# Nanobody swaps against a Streptomyces HNH nuclease domain protein

A histidine lying between two closely spaced cysteines marked one loop of the target, an HNH nuclease domain-containing protein from Streptomyces.

Target sequence, possibly a single domain: MEREAYTRKEIGERDGWECGHCLTPVPREADPRDPRAPQVDHITAVVQGGADTRDNVTISHRYCNADRWGLGRRCTPAQAGERLARAVVVYEARRGAAR

Starting nanobody (VHH): QVQLVESGGGLVQAGDSLRLSCAASGRIPSSAILGWFRQALGKEREFVAVIKFLDDSTYYTDSVKGRFTISRDNAKNTVYLQMNSLKPEDTAVYYCARGYPGAGPNYSNPDNVGYWGQGTQVTVSS

Predicted starting complex, target first:
Amino acid sequence: MEREAYTRKEIGERDGWECGHCLTPVPREADPRDPRAPQVDHITAVVQGGADTRDNVTISHRYCNADRWGLGRRCTPAQAGERLARAVVVYEARRGAAR
Amino acid sequence: QVQLVESGGGLVQAGDSLRLSCAASGRIPSSAILGWFRQALGKEREFVAVIKFLDDSTYYTDSVKGRFTISRDNAKNTVYLQMNSLKPEDTAVYYCARGYPGAGPNYSNPDNVGYWGQGTQVTVSS
Repeated sequence: MEREAYTRKEIGERDGWECGHCLTPVPREADPRDPRAPQVDHITAVVQGGADTRDNVTISHRYCNADRWGLGRRCTPAQAGERLARAVVVYEARRGAAR
Repeated sequence: QVQLVESGGGLVQAGDSLRLSCAASGRIPSSAILGWFRQALGKEREFVAVIKFLDDSTYYTDSVKGRFTISRDNAKNTVYLQMNSLKPEDTAVYYCARGYPGAGPNYSNPDNVGYWGQGTQVTVSS
């Protein structure tokens, strides 16, 4: 099994900090619970035989990574972006209420 | 957001050459995957060629191997398709396409394209 060492910063710079699912900007830093938070996502999951290498990872939003696995791969980038936007509205409402 | 604009199409004779250009607006990351598809009248859009910016590796559909060459100009955010020895069956609208990483490794599937250009007509008369 091939493995490479890489960092989130390295993958983010390589991908221009553009989410590999919705193609919109990924912030370099965010609250870990923010749906926009940066993650490194495996294109083919490791549990499904995907390699842990640079050519099998992409920078992504936390929500876009999680949403992909819950709903399968039927969303276009625009659809993924709309779903992220709705998740952000919910997140912001919860932050305001918690204050 | 990102726009892809094709140019260089036209009407030519069998055996002629054409070079298509695809100019991308906005920032193009070093991991970008750009390519060309074509659609003949009454047919589905089919893969022609792709270039991966990270290592400049290229892939072609079998019917164009040896005749078409995909390349890029880093300074201009531009991808080219050099089409030599054109045949009437190459007649189609040619679309520039940008893949996205989350779609997986199958770059030849049009459902895995993130952005399409407007298309440029190539007509090859016998």

All structures and outcomes here were computed rather than measured, so real binding may differ. Numbering ran sequentially along each chain, without an antibody scheme. A script made every swap in the nanobody's binding loops (CDRs), always on the best design so far. The starting design had no reliably predicted position on the target.

## S to Y at position 31, Y to K at position 100

This variant, with a new ring in CDR1 and a positive charge in CDR3, scored below the start. Neither design docked convincingly, so contacts could not explain why.

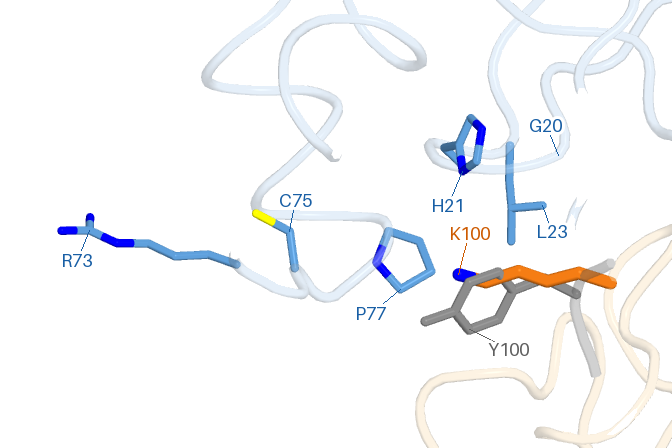
Y to K at position 100, with the old side chain gray, the new one orange and target residues, including H21, L23 and P77, blue. In every panel, a dashed line is a polar contact in that particular model; the text goes by what most predictions agree on, which may be fewer bonds.

## R to K at position 98, Y to K at position 100

The calculation disfavored these two CDR3 lysines. Position 98 kept its charge and position 100 lost its ring, while the binding mode stayed unresolved.

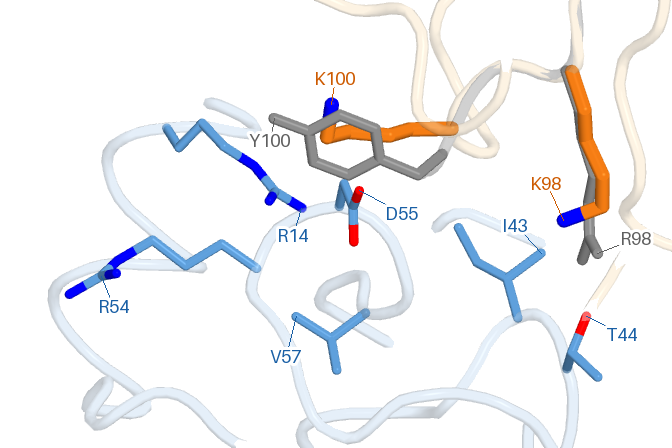
Both lysine swaps near target R14, I43 and D55, with the old binder overlaid on the new pose.

## P to G at position 29, S to W at position 31

These CDR1 swaps were predicted to impair binding. Glycine allowed more backbone freedom and tryptophan added bulk, but no dependable interface emerged.

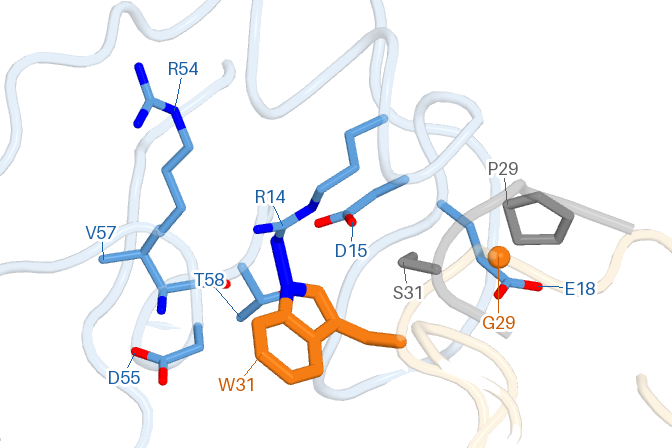
The swaps to G29 and W31 near target R14, D15 and D55.

## P to Y at position 29, S to D at position 30

An aromatic ring beside an acid in CDR1 also scored below the start. Placement remained too uncertain to suggest a cause.

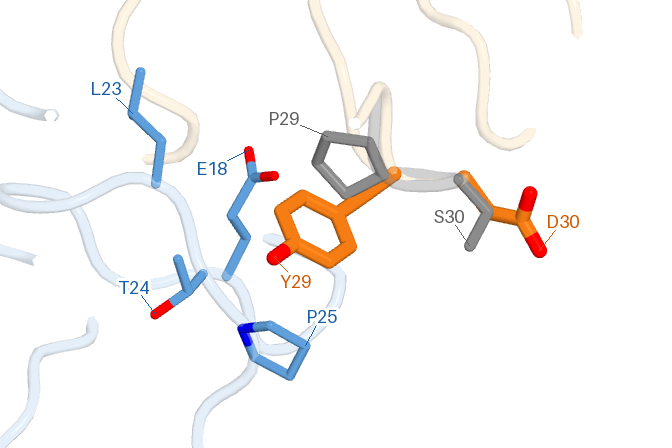
The swaps to Y29 and D30 near target E18 and L23, with the old binder overlaid on the new pose.

## P to F at position 29, L to D at position 54

Predicted affinity fell. CDR1 gained a large hydrophobic group and CDR2 traded one for a charge, again without trustworthy contacts.

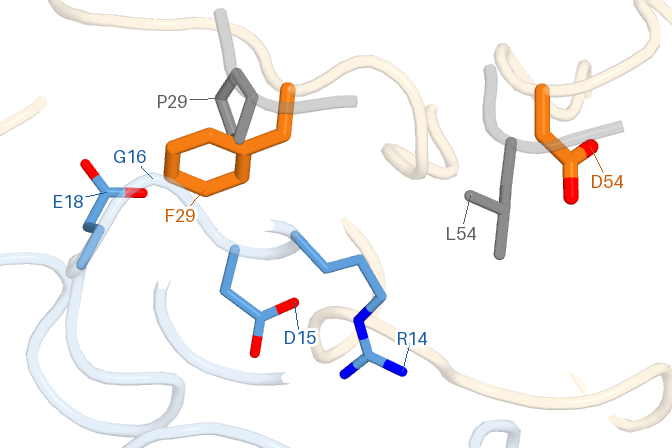
The swaps to F29 and D54 near target R14, D15 and E18.

## S to E at position 30, A to E at position 103

Adding negative charge to CDR1 and CDR3 was disfavored by the calculation. With the docking unsettled, no particular repulsion could be blamed.

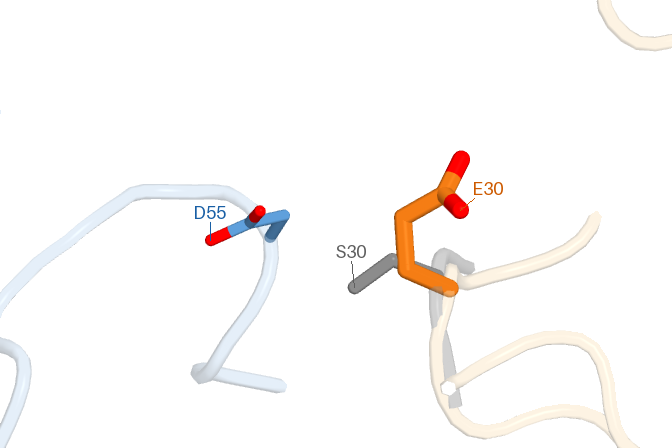
The swap to E30 near target D55, with the old binder overlaid on the new pose.

## S to T at position 30, R to S at position 98

This pair scored below the start. It added a methyl group in CDR1 and removed a long cation from CDR3, leaving the interface undefined.

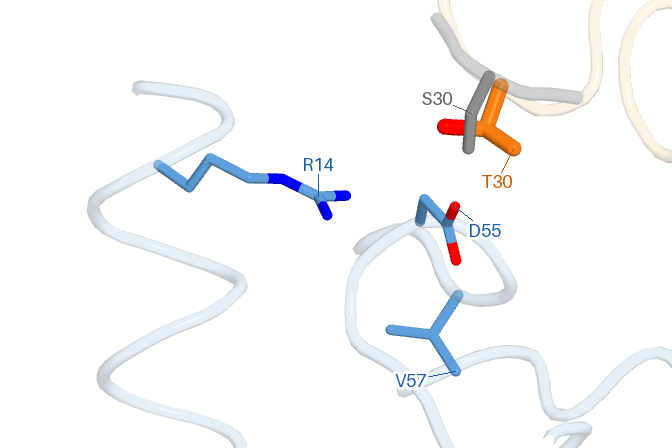
The swap to T30 near target R14, D55 and V57, with the old binder overlaid on the new pose.

## L to F at position 54, Y to H at position 100

A new ring in CDR2 and a smaller one in CDR3 were predicted to impair binding. No credible complex formed, and the start remained the best design so far.

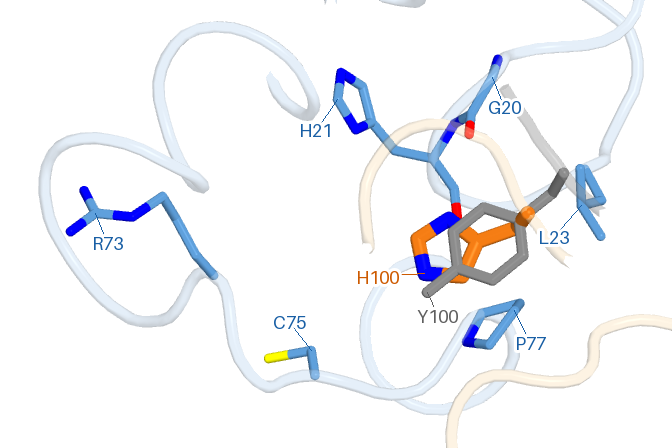
The swap to H100 near target H21, L23 and P77.

## Y to P at position 100, G to A at position 102

This CDR3 variant scored above the start, and both swaps were carried forward. A defined interface appeared, with P100 nestled against target H21, L23 and P77. A102 rested on target H21 and made a backbone-to-backbone hydrogen bond with target G20. Both swaps restricted backbone freedom, which may have held the loop in a fitting shape, but neither was tested alone.

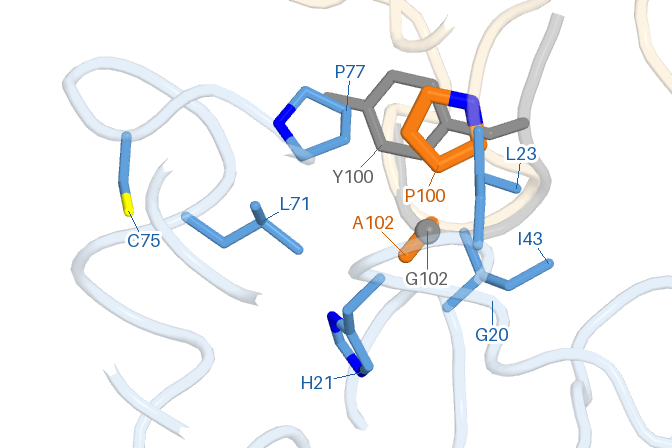
The swaps to P100 and A102 near target G20, H21, L23 and P77.

## S to D at position 30, L to E at position 54

Predicted affinity fell sharply relative to the best design so far. S30 in CDR1 had hydrogen-bonded to the backbone of target R14, and L54 in CDR2 had lain against that arginine. With the acids, the docking became unreliable. Target D15 and D55 may have repelled them despite the positive charge of R14.

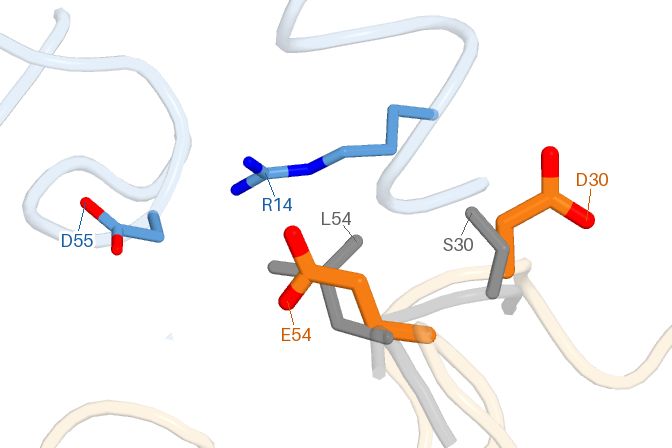
The swaps to D30 and E54 near target R14 and D55.

## S to R at position 31, P to L at position 100

The calculation strongly disfavored this pair. S31 in CDR1 had hydrogen-bonded to target D15, and P100 had fitted against target H21, L23 and P77, whereas the variant had no clear placement. Arginine may have been too long for the serine's spot, or leucine may have lacked proline's hold on the loop.

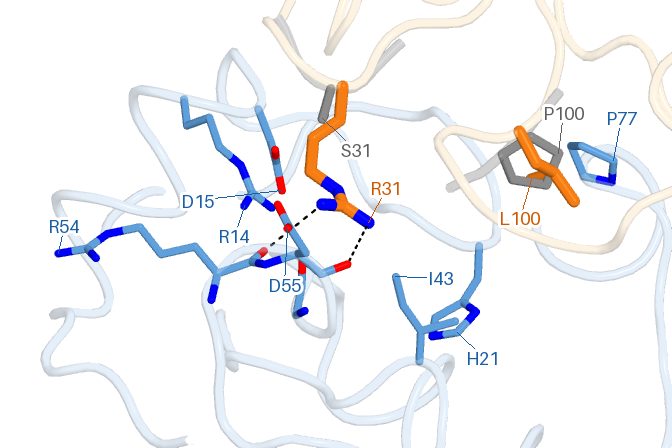
The swaps to R31 and L100 near target R14, D15, H21 and P77.

## G to M at position 114, Y to K at position 115

These swaps late in CDR3 scored far below the best design so far. G114 had only grazed target L23 and P77, while Y115 had leaned on L23 and hydrogen-bonded to its backbone. The variant lost its defined pose, perhaps through crowding at position 114 or loss of the tyrosine's contacts.

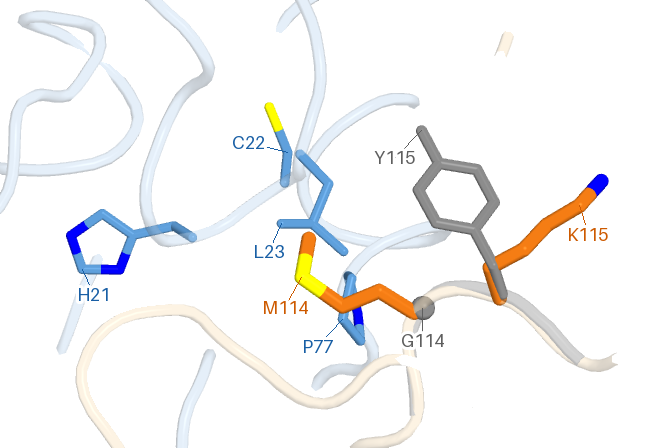
The swaps to M114 and K115 near target L23 and P77, with the variant overlaid on the earlier pose.

## S to G at position 30, G to F at position 114

This variant was predicted to impair binding. The hydrogen bonding from S30 to target R14 and the light touch of G114 on target L23 and P77 gave way to an uncertain complex. Bulk at position 114 was again a possible cause, though so was a looser CDR1.

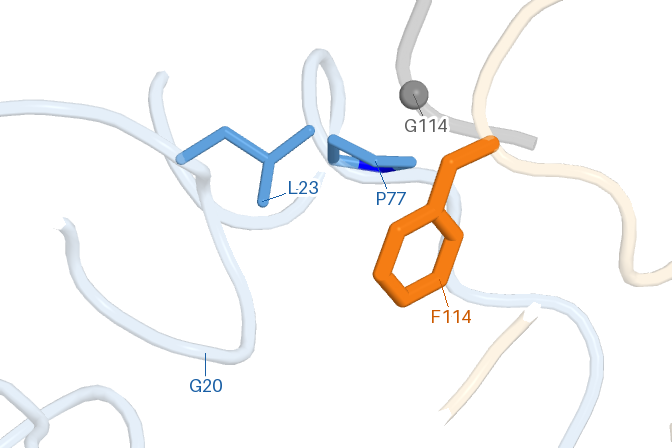
The swap to F114 near target G20, L23 and P77.

## G to Y at position 99, Y to R at position 115

The calculation favored these CDR3 swaps, and both were kept. Their own contacts did not explain it: Y99 brushed target L23 as glycine had, and R115 only skimmed L23, losing the tyrosine's packing and hydrogen bond. Elsewhere, binder P29, R98 and P100 gained packing against target G16, L23 and G20, respectively, suggesting that the loops had settled differently.

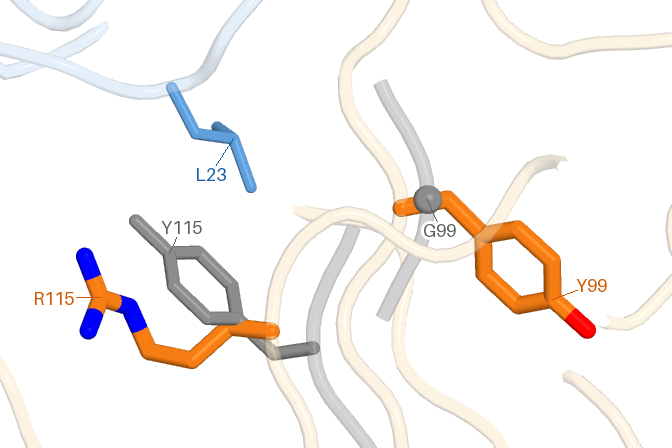
The swaps to Y99 and R115 near target L23.

## P to G at position 100, R to K at position 115

Predicted affinity fell steeply. Where P100 had pressed against target G20, H21, L23 and P77, glycine scarcely reached G20 and L23. K115 exchanged a faint contact with L23 for a salt bridge to target E18, but binder S31 and R98 lost their packing on target R14 and L23, respectively. The new ion pair apparently could not make up for proline's surface and rigidity.

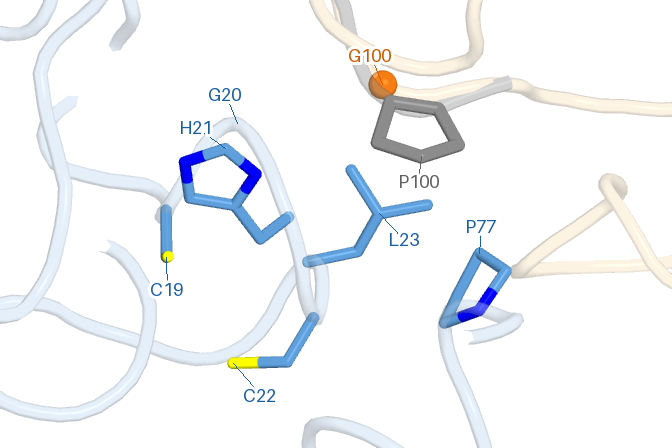
The swap to G100 near target G20, H21, L23 and P77.

## L to M at position 54, P to R at position 101

Predicted affinity rose, making this the best design so far. In CDR2, M54 packed against target R14, which leucine had by then only grazed. In CDR3, P101 had simply rested on target G20. R101 made a backbone-to-backbone hydrogen bond with G20, lay along target R14, I43 and T58, and hydrogen-bonded to the backbone of target R54, D55 and V57.

Arginine's long reach and multiple hydrogen-bond donors probably suited these backbone carbonyls well enough to offset the like charge of nearby R14. Binder S31 also gained a hydrogen bond to the R14 backbone, and R115 settled onto target L23. The share owed to each swap remained unknown.

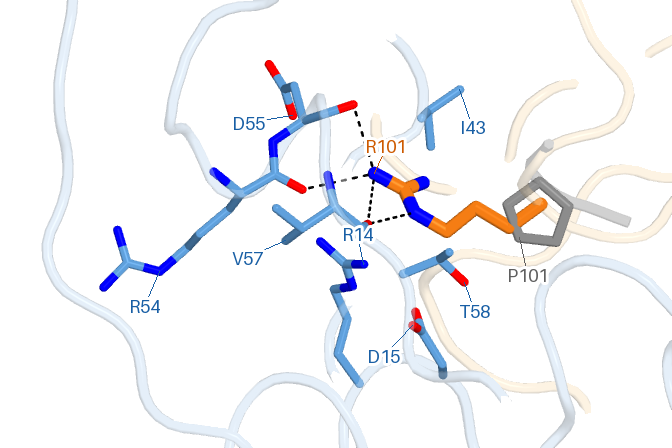
The swap to R101 near target R14, I43, R54, D55, V57 and T58.

## Y to L at position 99, G to E at position 104

This CDR3 variant scored below the best design so far. L99 touched target L23 as lightly as tyrosine had, and E104 just reached target I43, where glycine had made no lasting contact. The cost seemed indirect: P29 and P100 lost packing on target G16 and G20, and R101 lost its hydrogen bond to target R54. New contacts from S30 to target R14 and from A102 to target H21 apparently did not compensate.

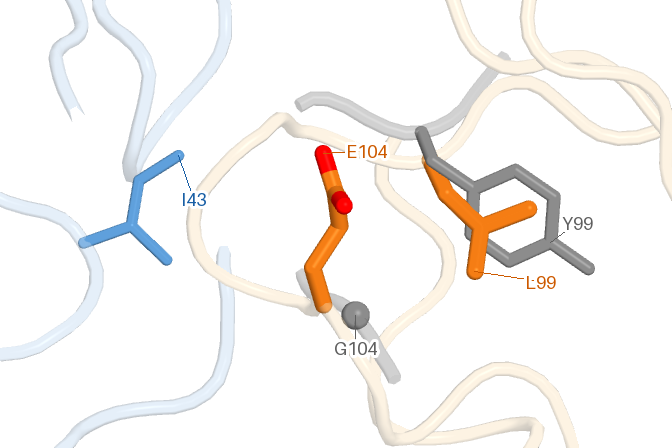
The swaps to L99 and E104, shown with target I43.

## P to W at position 100, A to Q at position 102

Enlarging these CDR3 residues was predicted to impair binding severely. P100 had sat against target G20, H21, L23 and P77, while A102 had bonded to the G20 backbone and touched target I43. The variant could not be placed reliably, suggesting little room for bulk or a need for proline's bend.

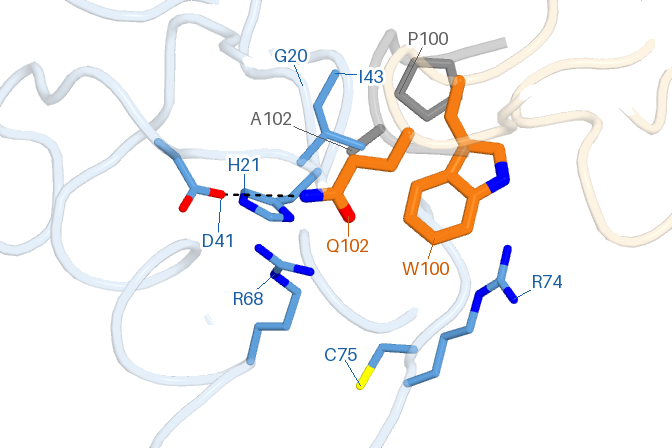
The swaps to W100 and Q102 near target G20, H21 and I43.

## R to M at position 98, R to M at position 115

Neutralizing these CDR3 arginines was heavily disfavored by the calculation. Each had formed a salt bridge with target E18 and packed against target L23, and R115 had also bonded to the L23 backbone. M98 kept its packing, M115 hardly reached L23, and both salt bridges vanished, a likely cause of the drop. R101 gained a salt bridge to target D15 and a hydrogen bond to the E18 backbone but left target I43, while P29 and P100 lost some packing.

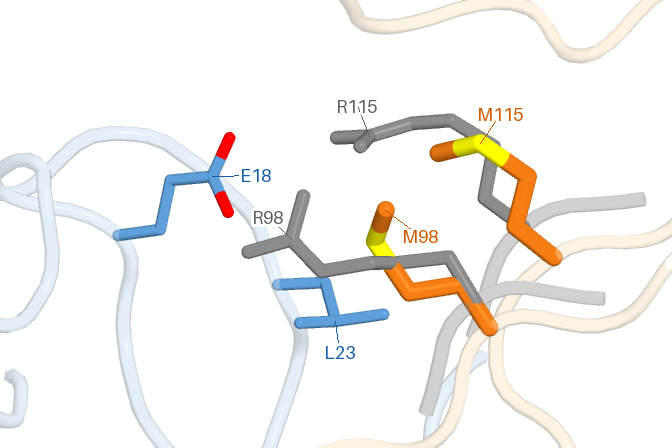
The swaps to M98 and M115 near target E18 and L23.

## The final design and what the predictions favored

The best design overall carried M54, Y99, P100, R101, A102 and R115, and scored far above the start with a confidently modelled interface.

Final sequence: QVQLVESGGGLVQAGDSLRLSCAASGRIPSSAILGWFRQALGKEREFVAVIKFMDDSTYYTDSVKGRFTISRDNAKNTVYLQMNSLKPEDTAVYYCARYPRAAGPNYSNPDNVGRWGQGTQVTVSS

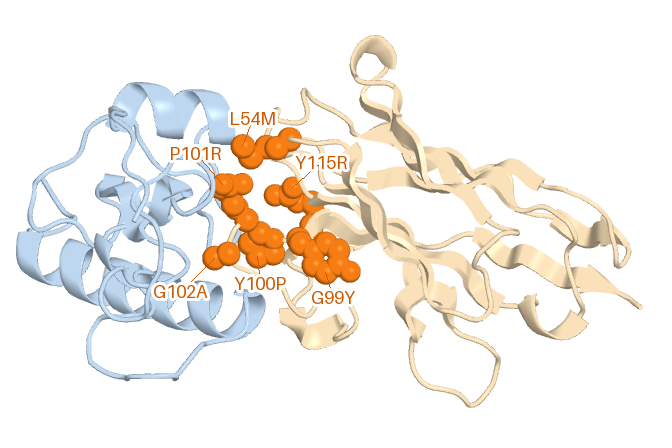
The final complex, with the target pale blue, the binder pale orange and side chains that differ from the start as orange spheres.

The predictions favored a CDR3 with compact residues flanking a long hydrogen-bond donor. Proline at position 100 covered target G20, H21, L23 and P77, alanine at 102 met target G20 and I43, and arginine at 101 reached the backbone of target R54, D55 and V57. Arginines at 98 and 115 supplied both charge for target E18 and packing for L23. Around target R14, D15 and G16, the favored binder had proline at 29, a small hydroxyl at 31 and a flexible nonpolar chain at 54.

Although swaps were only tested in pairs, the predictions argued against acids at binder positions 30 and 54, bulk at 102 or 114, replacing P100, and removing the positive charges at 98 and 115 together.